# Tuning a minibinder against a Flavobacteriales ester cyclase

The target, an ester cyclase from Flavobacteriales or possibly one domain of it: MKNIYVILFSLLLLSCGGNTAEKKLIDANAQLEKDLEMYQNVWNTFLIDGDTSTVNSDNFTEDVVVVTDQGDVVGIEAVKNHYLNYLNGFSEIEWKIIDAFGQGNRLVKHWNFKGKHTGDFFGIPATGNYLDLSGTTMITMKDGKIAKEHDFFDMKSMLDQLLNSDGDVVIDEYQAVN

The starting binder, 74 residues long: MSYSEEEIEEVIEEVREMLERGASSEEYRERMKERFGVDEGILYLLLSLYPKVDSPESREEFLRKFRRLLELLR

Folding the sequences together gives this model.
């Protein structure tokens, strides 16, 4: 039956209980679209433009959390300072959100970050080495604001790229020239 | 946060011993906090790798990275 989809779809639309459920679904999808747009704008502005003003109480909950392996980073200012490590630690930044999608109040982004390590990064002095790091972030939204982020990426690969560009001699000479 | 060659060797051998006896991530964290003082950024990076050490090969790889980090901070 080539028209099964039309019949089943029509029967769904005739459901007497569907008006309130349909409106809730439409509202949830509209909110998800807004959340995805705002979320991507926040981090594209931060990392592409170097504009930190998007990390604020209009876009983030006051008690926003970034989950890390070593504990939570809590609050808007602490979260801004955490991500400032990327903006301050690197020059020639190329930031890309490869894909972003979600369901309900949960978002996922798949991203790539490239840069030259020319400043302090989480206590590591500039090495002059290049970073090419990909990862995924799980996000929780609350009332149109970012409430939680959990970044997943290969920490071993990151440190290998920052600390080892084919041997200790290169690292020692770079430090000595400074 | 400057380290002499002697301090680096002492720390590397201490961490090698901790890894060989299977010291917990919490014991490693407390001990490295004593050595680094207040530098939570360095602890953040290292504590992501410490619990993944599960073989003599991964131990020596971890120690090589840790040594390079300490030498960079000299």
């Amino acid at each position: 039956m080539k028209n099964i989809y039309v019949i089943l779809f029509s029967l769904l639309l005739l459901s007497c209980g569907g008006n309130t459920a349909e409106k809730k679904l439409i509202d949830a999808n509209a909110q998800l679209e807004k959340d995805l747009e705002m979320y991507q704008n926040v981090w594209n502005t931060f990392l592409i433009d170097g504009d930190t003003s998007t990390v604020n109480s209009d876009n983030f909950t006051e008690d926003v959390v970034v989950v890390t392996d070593q504990g939570d980073v809590v609050g808007i200012e602490a979260v801004k300072n955490h991500y400032l490590n990327y903006l301050n630690g690197f020059s020639e930044i190329e930031w890309k959100i490869i894909d972003a999608f979600g369901q309900g109040n949960r978002l996922v982004k798949h991203w790539n970050f490239k840069g030259k390590h020319t400043g302090d990064f989480f206590g590591i002095p500039a090495t002059g080495n290049y970073l090419d790091l990909s990862g995924t972030t799980m996000i929780t939204m609350k009332d149109g604001k970012i409430a939680k982020e959990h970044d997943f990426f290969d920490m071993k690969s990151m440190l290998d790229q920052l600390l080892n560009s084919d041997g200790d001699v290169v690292i020692d000479e770079y430090q000595a020239v400074n | 946060m400057s380290y002499s060659e002697e301090e680096i060797e002492e720390v590397i051998e201490e961490v090698r011993e901790m890894l060989e006896r299977g010291a917990s991530s919490e014991e490693y964290r407390e001990r490295m906090k004593e050595r680094f003082g207040v530098d939570e950024g360095i602890l953040y990076l290292l504590l992501s790798l410490y619990p993944k050490v599960d073989s003599p090969e991964s131990r020596e790889e971890f120690l090589r990275k840790f040594r390079r980090l300490l030498e960079l901070l000299r």

The site centres on a hydrophobic patch formed by target loop residues F122, I124 and P125 and helix residues M155 and L159. The polar T68–Q70 loop and the charged K156 and D160 flank it. The binder meets this surface with its helices 3 and 4.

All structures and binding outcomes here are computed predictions, not measurements. Each variant is built on and compared with the working design, the top-ranked one at that point. Substitutions always refer to the binder.

## The hydrophobic patch and its borders

What do E61->W and L72->W do in helix 4? The variant is far less likely to bind, by the model. E61 only grazes target K156, while L72 rests against target P125 and T127. With both tryptophans, the binder finds no reliable placement. Their bulk may be responsible, but the two cannot be judged separately.

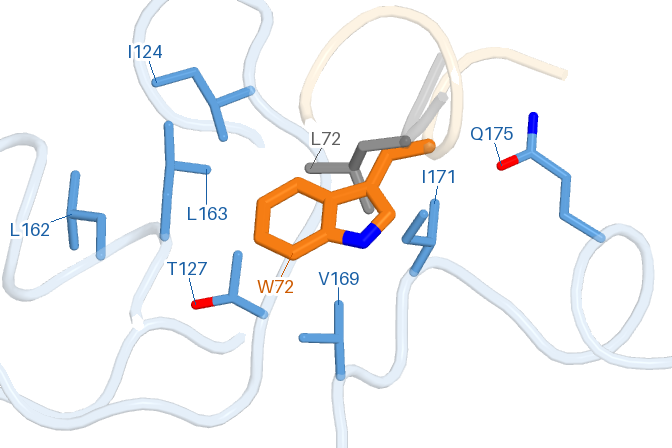
L72->W near target I124, T127 and L163, with the old side chain gray, the new one orange and target residues blue. These views use one predicted model apiece and draw its polar contacts as dashes; the description keeps to bonds found in a majority of the models.

What about L72->M alone? Predicted binding is reduced. Leucine's fit against target P125 and T127 gives way to an uncertain binding mode. Methionine is also hydrophobic, so the compact, branched shape of leucine probably matters.

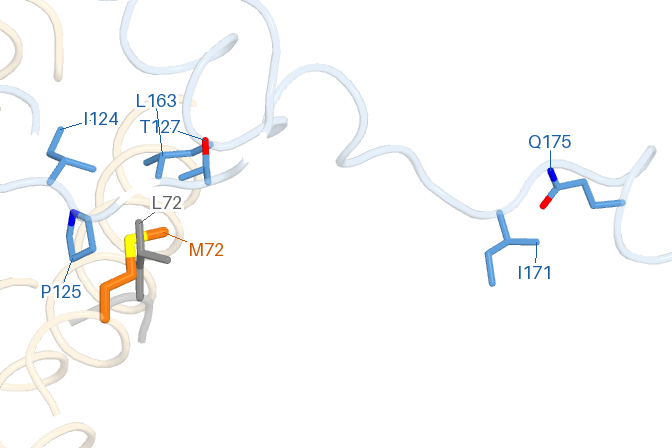
L72->M beside target I124, P125, T127 and L163.

How do L47->I in helix 3 and K65->H in helix 4 fare? The pair ranks worse. Beforehand, L47 touches target Q70, and K65 forms a salt bridge with target D160 while lying near the like-charged K156. Afterwards the model cannot place the binder with confidence, and either substitution could be the cause.

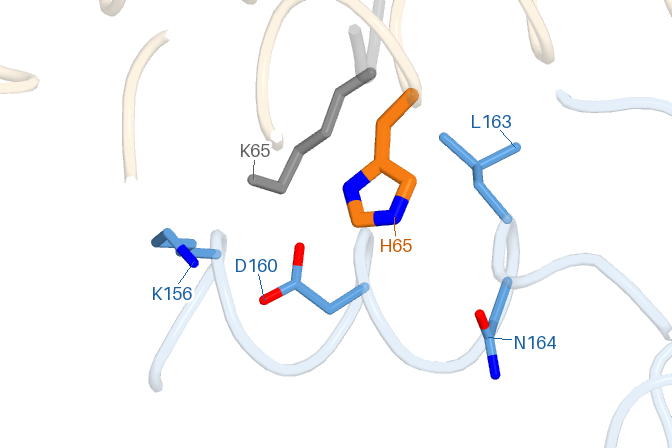
K65->H with target K156, D160, L163 and N164.

What happens with L45->I in helix 3 and L72->K? The modelled interface deteriorates sharply. L45 normally nestles among target F122, I124, M155 and L159, and L72 covers P125 and T127, but the variant has no dependable pose. Isoleucine branches closer to the backbone and lysine brings charge to a nonpolar contact, so both are plausible culprits.

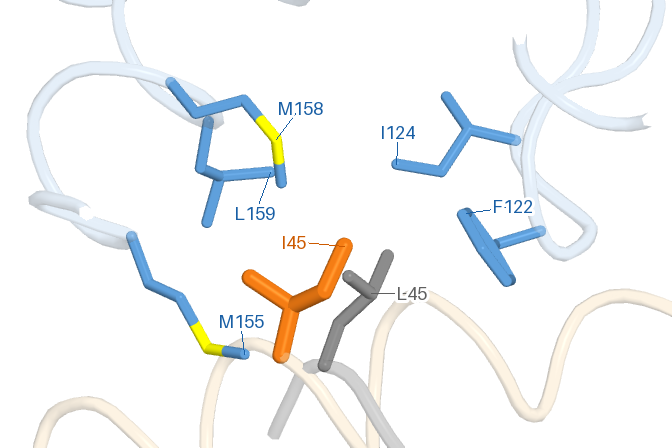
L45->I among target F122, I124, M155, M158 and L159.

And if L45->I comes with L69->K in helix 4? This ranks far worse too, again without a trustworthy pose. L69 lies against target I124, a poor partner for a charged group. L45->I is common to both variants but never appears alone, so its share is unknown. The starting sequence remains the working design.

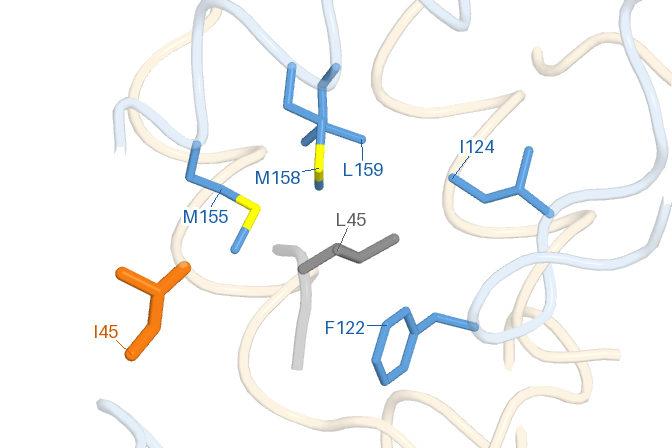
L45->I near target F122, I124, M155 and L159, with the variant laid onto the earlier design's pose.

## The D69–Q70 loop and the K156–D160 helix

What follows from D39->P, in the loop before helix 3, together with L47->N? Predicted binding is improved, and both enter the working design. Where leucine simply touches target Q70, asparagine also meets D69 and hydrogen-bonds to its backbone, so an amide seems to suit this polar edge. P39 gives up a faint contact with target G123, but may stiffen the loop and could share the credit. Elsewhere, binder K65 and L69 reach target L163, while L49 leaves target L159.

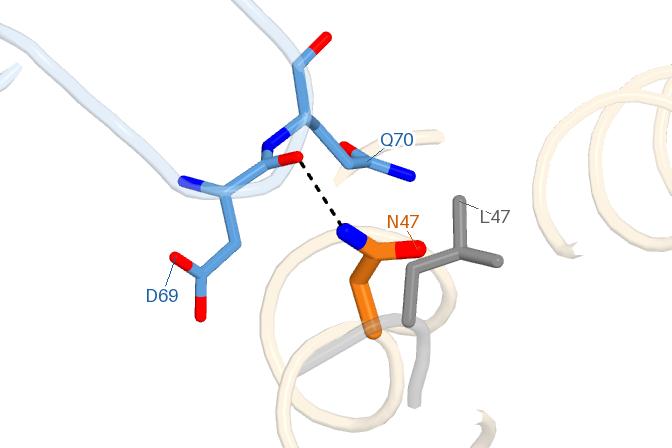
L47->N beside target D69 and Q70.

How does the design respond to L45->Y and K65->R? It becomes much less likely to bind, by the model, and has no well-defined pose. Arginine retains the charge that K65 holds between target D160 and K156. Tyrosine puts a large, polar-tipped ring in leucine's hydrophobic seat, which may crowd it, though neither effect is isolated.

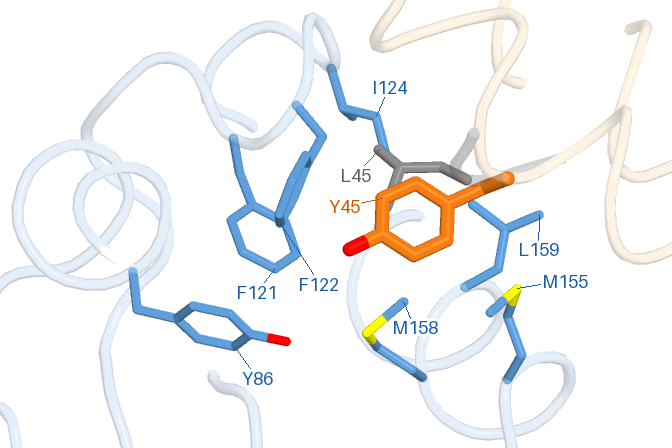
L45->Y among target Y86, F121, F122, I124, M155 and L159.

What does K65->I do by itself? The modelled interface improves greatly, and the substitution is kept. Lysine pairs with target D160 and touches L163, but sits close to the positive K156. Isoleucine instead lies against K156 and L159. Removing repulsion and adding nonpolar contact apparently outweigh the lost salt bridge.

The neighbours shift too: binder I42 meets target G123, L45 reaches M158, and S48 hydrogen-bonds to D69 as N47 loses its hold on that residue.

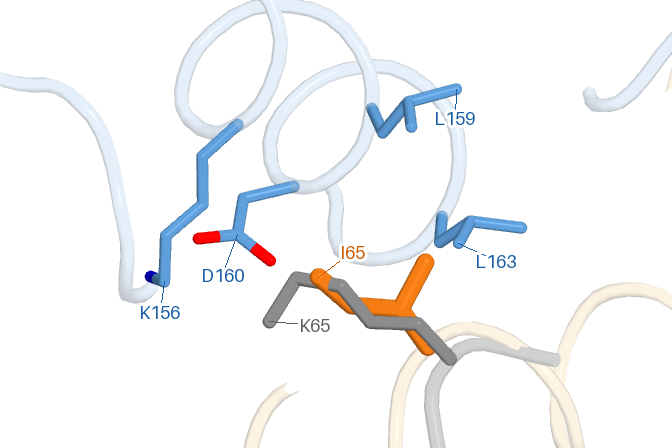
K65->I with target K156, L159, D160 and L163.

## The pocket near M155 and the surrounding rim

What comes of L45->Y with R64->I in helix 4? Predicted binding is strongly reduced. Y45 touches the same target residues as leucine, but binder S48 loses its hydrogen bond to D69 and L49 parts from M155, perhaps displaced by the ring. I64 escapes the repulsion from target K156, yet forfeits R64's salt bridge to D160 and only skims S165. Either change could be costly.

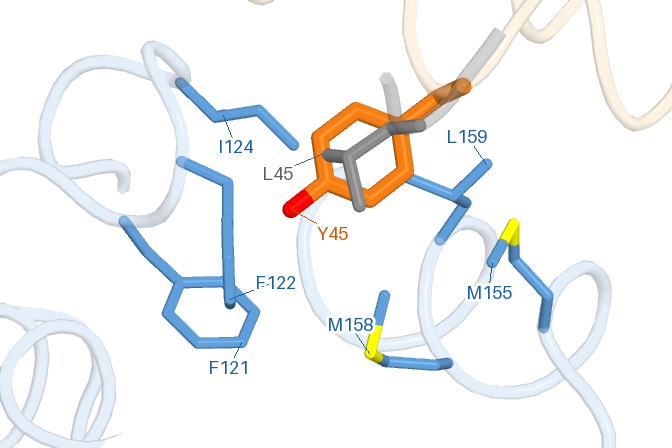
L45->Y among target F121, F122, I124, M155, M158 and L159.

And L45->Y with E40->Q, earlier in helix 3? The variant ranks far worse, and its placement is unreliable. E40 has no lasting contact with the target, whereas L45 fills the central pocket. Every variant carrying Y45 drops steeply, which suggests that tyrosine fits poorly, although it is never tested alone.

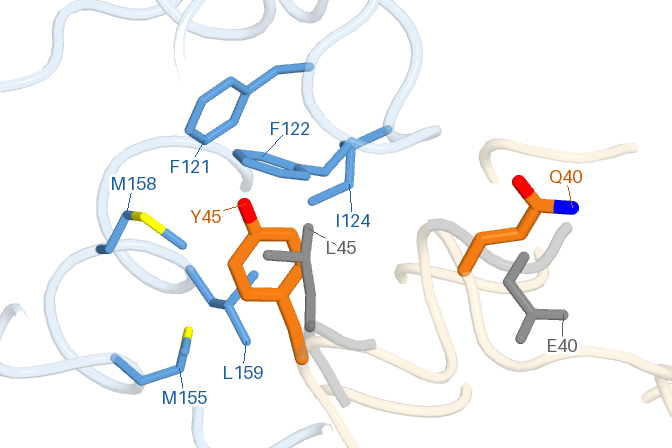
L45->Y and E40->Q, shown with target F121, F122, I124, M155, M158 and L159.

How do R29->K in helix 2 and the loop substitution V53->A compare? The modelled interface deteriorates. R29 hydrogen-bonds to target Q70, which the shorter lysine hardly reaches. Binder S48 also loses its hydrogen bond to D69, and I42 and L45 slip from I124 and M158. Position 53 stays clear of the target, though alanine could affect the binder's own fold.

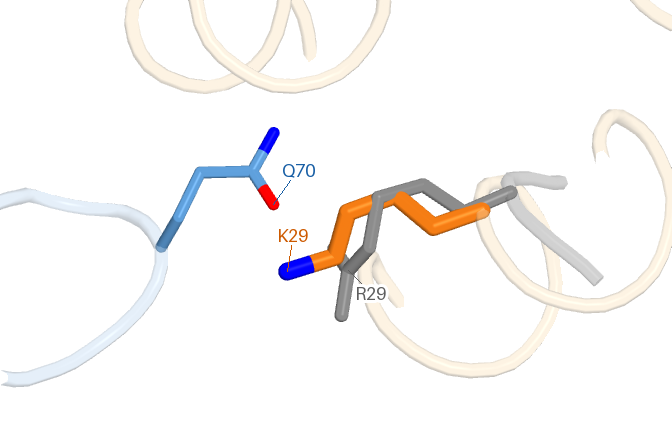
R29->K beside target Q70.

What about L43->K in helix 3 and L73->R at the end of helix 4? Predicted binding is greatly reduced. Position 43 brushes target Q70 either way. R73 keeps leucine's contact with P125 and adds a hydrogen bond to the G123 backbone. However, binder I42, L45 and L72 lose touch with target I124, M158 and T127, respectively. The new bond evidently cannot compensate, and neither substitution is kept.

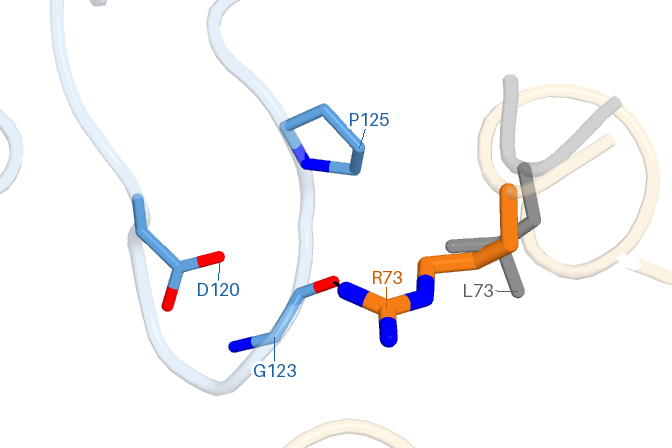
L73->R near target D120, G123 and P125.

## Around H82, F122 and P125

What is the effect of Y44->F in helix 3 with E61->K? The variant is less likely to bind, by the model. F44 retains tyrosine's contacts with target T68, Q70, H82 and F122. In this working design E61 forms a salt bridge with target K156, despite lying near D160, and K61 all but loses touch with K156. The charge reversal is therefore the likelier cause.

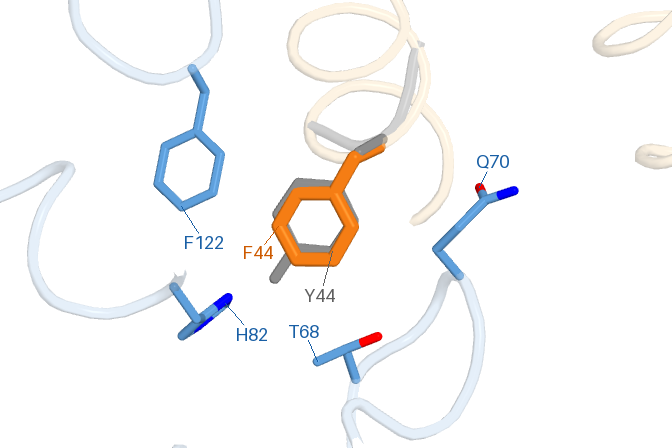
Y44->F among target T68, Q70, H82 and F122.

And Y44->F with L73->F? This pair ranks better and joins the working design. F44 keeps the same neighbours and gains a hydrogen bond from its backbone to target Q70, so the tyrosine hydroxyl appears dispensable. F73 meets target P125 as leucine does, and an aromatic face often sits well on a proline ring. The gain cannot be assigned to either alone.

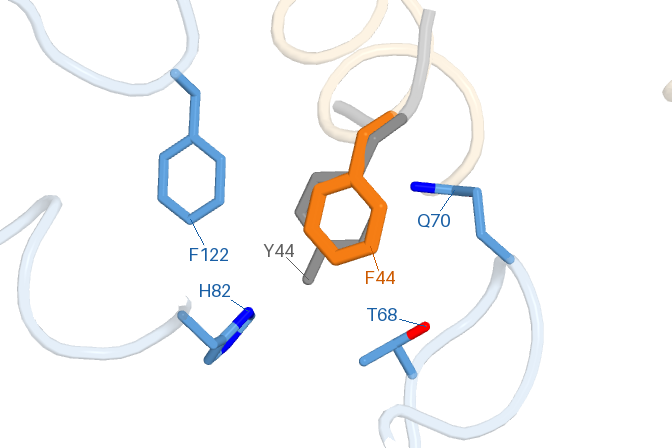
Y44->F with target T68, Q70, H82 and F122.

## Along the binder's helix 3

What do G41->W and N47->A bring? The modelled interface deteriorates badly. G41 scarcely contacts target F122. Tryptophan reaches G123 and I124, but binder I42 loses those very contacts and its backbone hydrogen bond to F122, as though pushed aside. Alanine also surrenders N47's contact with target Q70 and merely skirts D69, which may add to the loss.

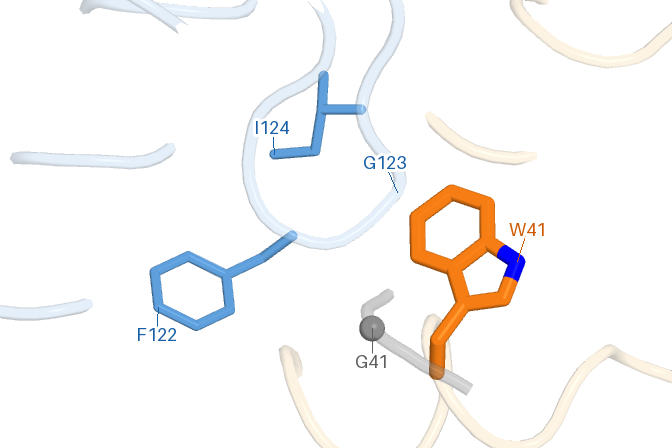
G41->W against target F122, G123 and I124.

Does P51->S make a difference? Predicted binding is essentially unchanged. Neither residue holds a contact with the target, and binder S48 losing touch with target M155 has little apparent cost. The working design keeps its proline.

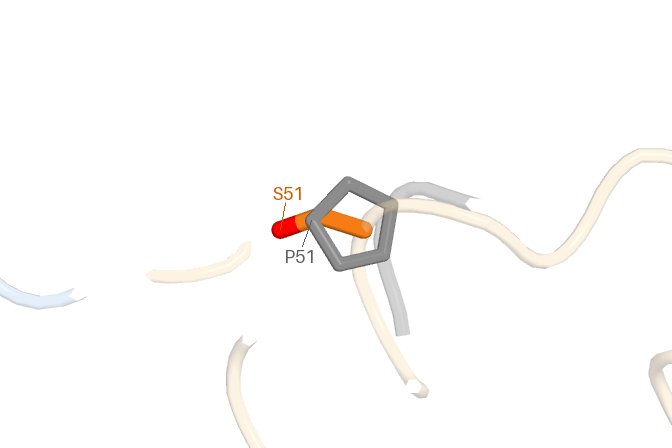
P51->S, with no target residue close enough to be drawn.

What about the adjacent K52->Q? It ranks worse. Neither lysine nor glutamine engages the target, so direct contacts do not explain this. Farther away, binder I42 loses target G123 and I124, while L45 gains L159.

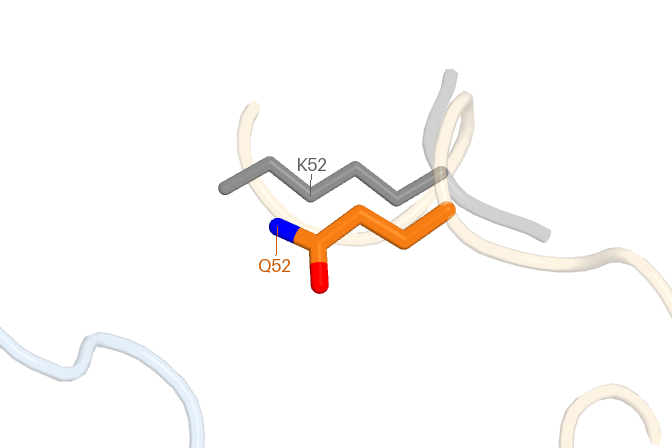
K52->Q, with no target residue near enough to show.

How do F44->W and, in helix 4, R68->I fare? The variant is far less likely to bind, by the model. W44 keeps phenylalanine's contacts, while I68 still touches target L163 but lacks arginine's hydrogen bond to its backbone. Binder I42 and L45 also lose target I124 and M158. The larger ring, the missing bond or both may loosen the fit.

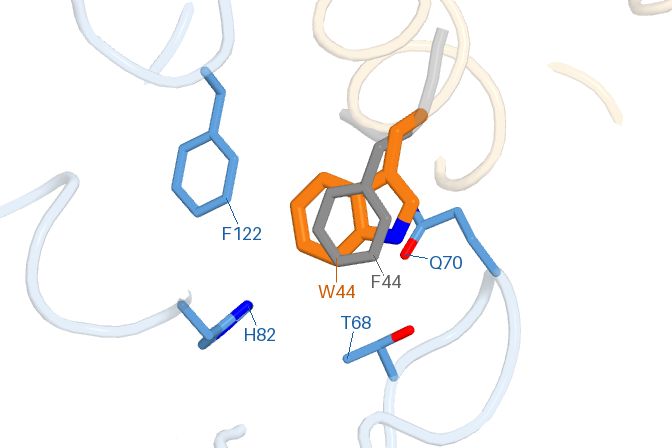
F44->W among target T68, Q70, H82 and F122.

## The resulting design

The best design overall carries D39->P, Y44->F, L47->N, K65->I and L73->F. It ranks far better than the start, and its predicted interface is confident.

Its sequence: MSYSEEEIEEVIEEVREMLERGASSEEYRERMKERFGVPEGILFLLNSLYPKVDSPESREEFLRIFRRLLELFR

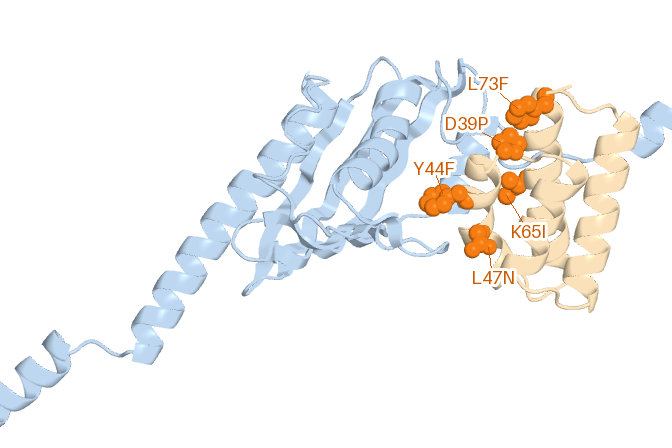
The final complex, with the target pale blue, the binder pale orange and side chains that differ from the start as orange spheres.

## What this target wants from a binder

The predictions favor a closely fitted hydrophobic centre. Binder L45 sits among target F122, I124, M155 and M158, with L49 against M155 and K156. L69 and L72 cover I124, P125, T127 and L163. Phenylalanine suits position 44, beside target H82 and F122, and position 73, on P125. The clearest single gain comes from a nonpolar isoleucine at 65, against target K156 and L159.

Around this centre, the model favors polar partners: binder N47 and R29 near target Q70, S48 for D69, E61 for K156, R64 for D160, and R68 for the L163 backbone. Glycine at 41 appears to leave room for binder I42 to meet the F122–I124 loop.

The predictions argue against replacing L45 or L72, adding bulk at 41 or 44, and placing positive charge at 61, 65, 69 or 73. Most of these cautions rest on paired substitutions, so they are less certain than the preferences for I65 and L72.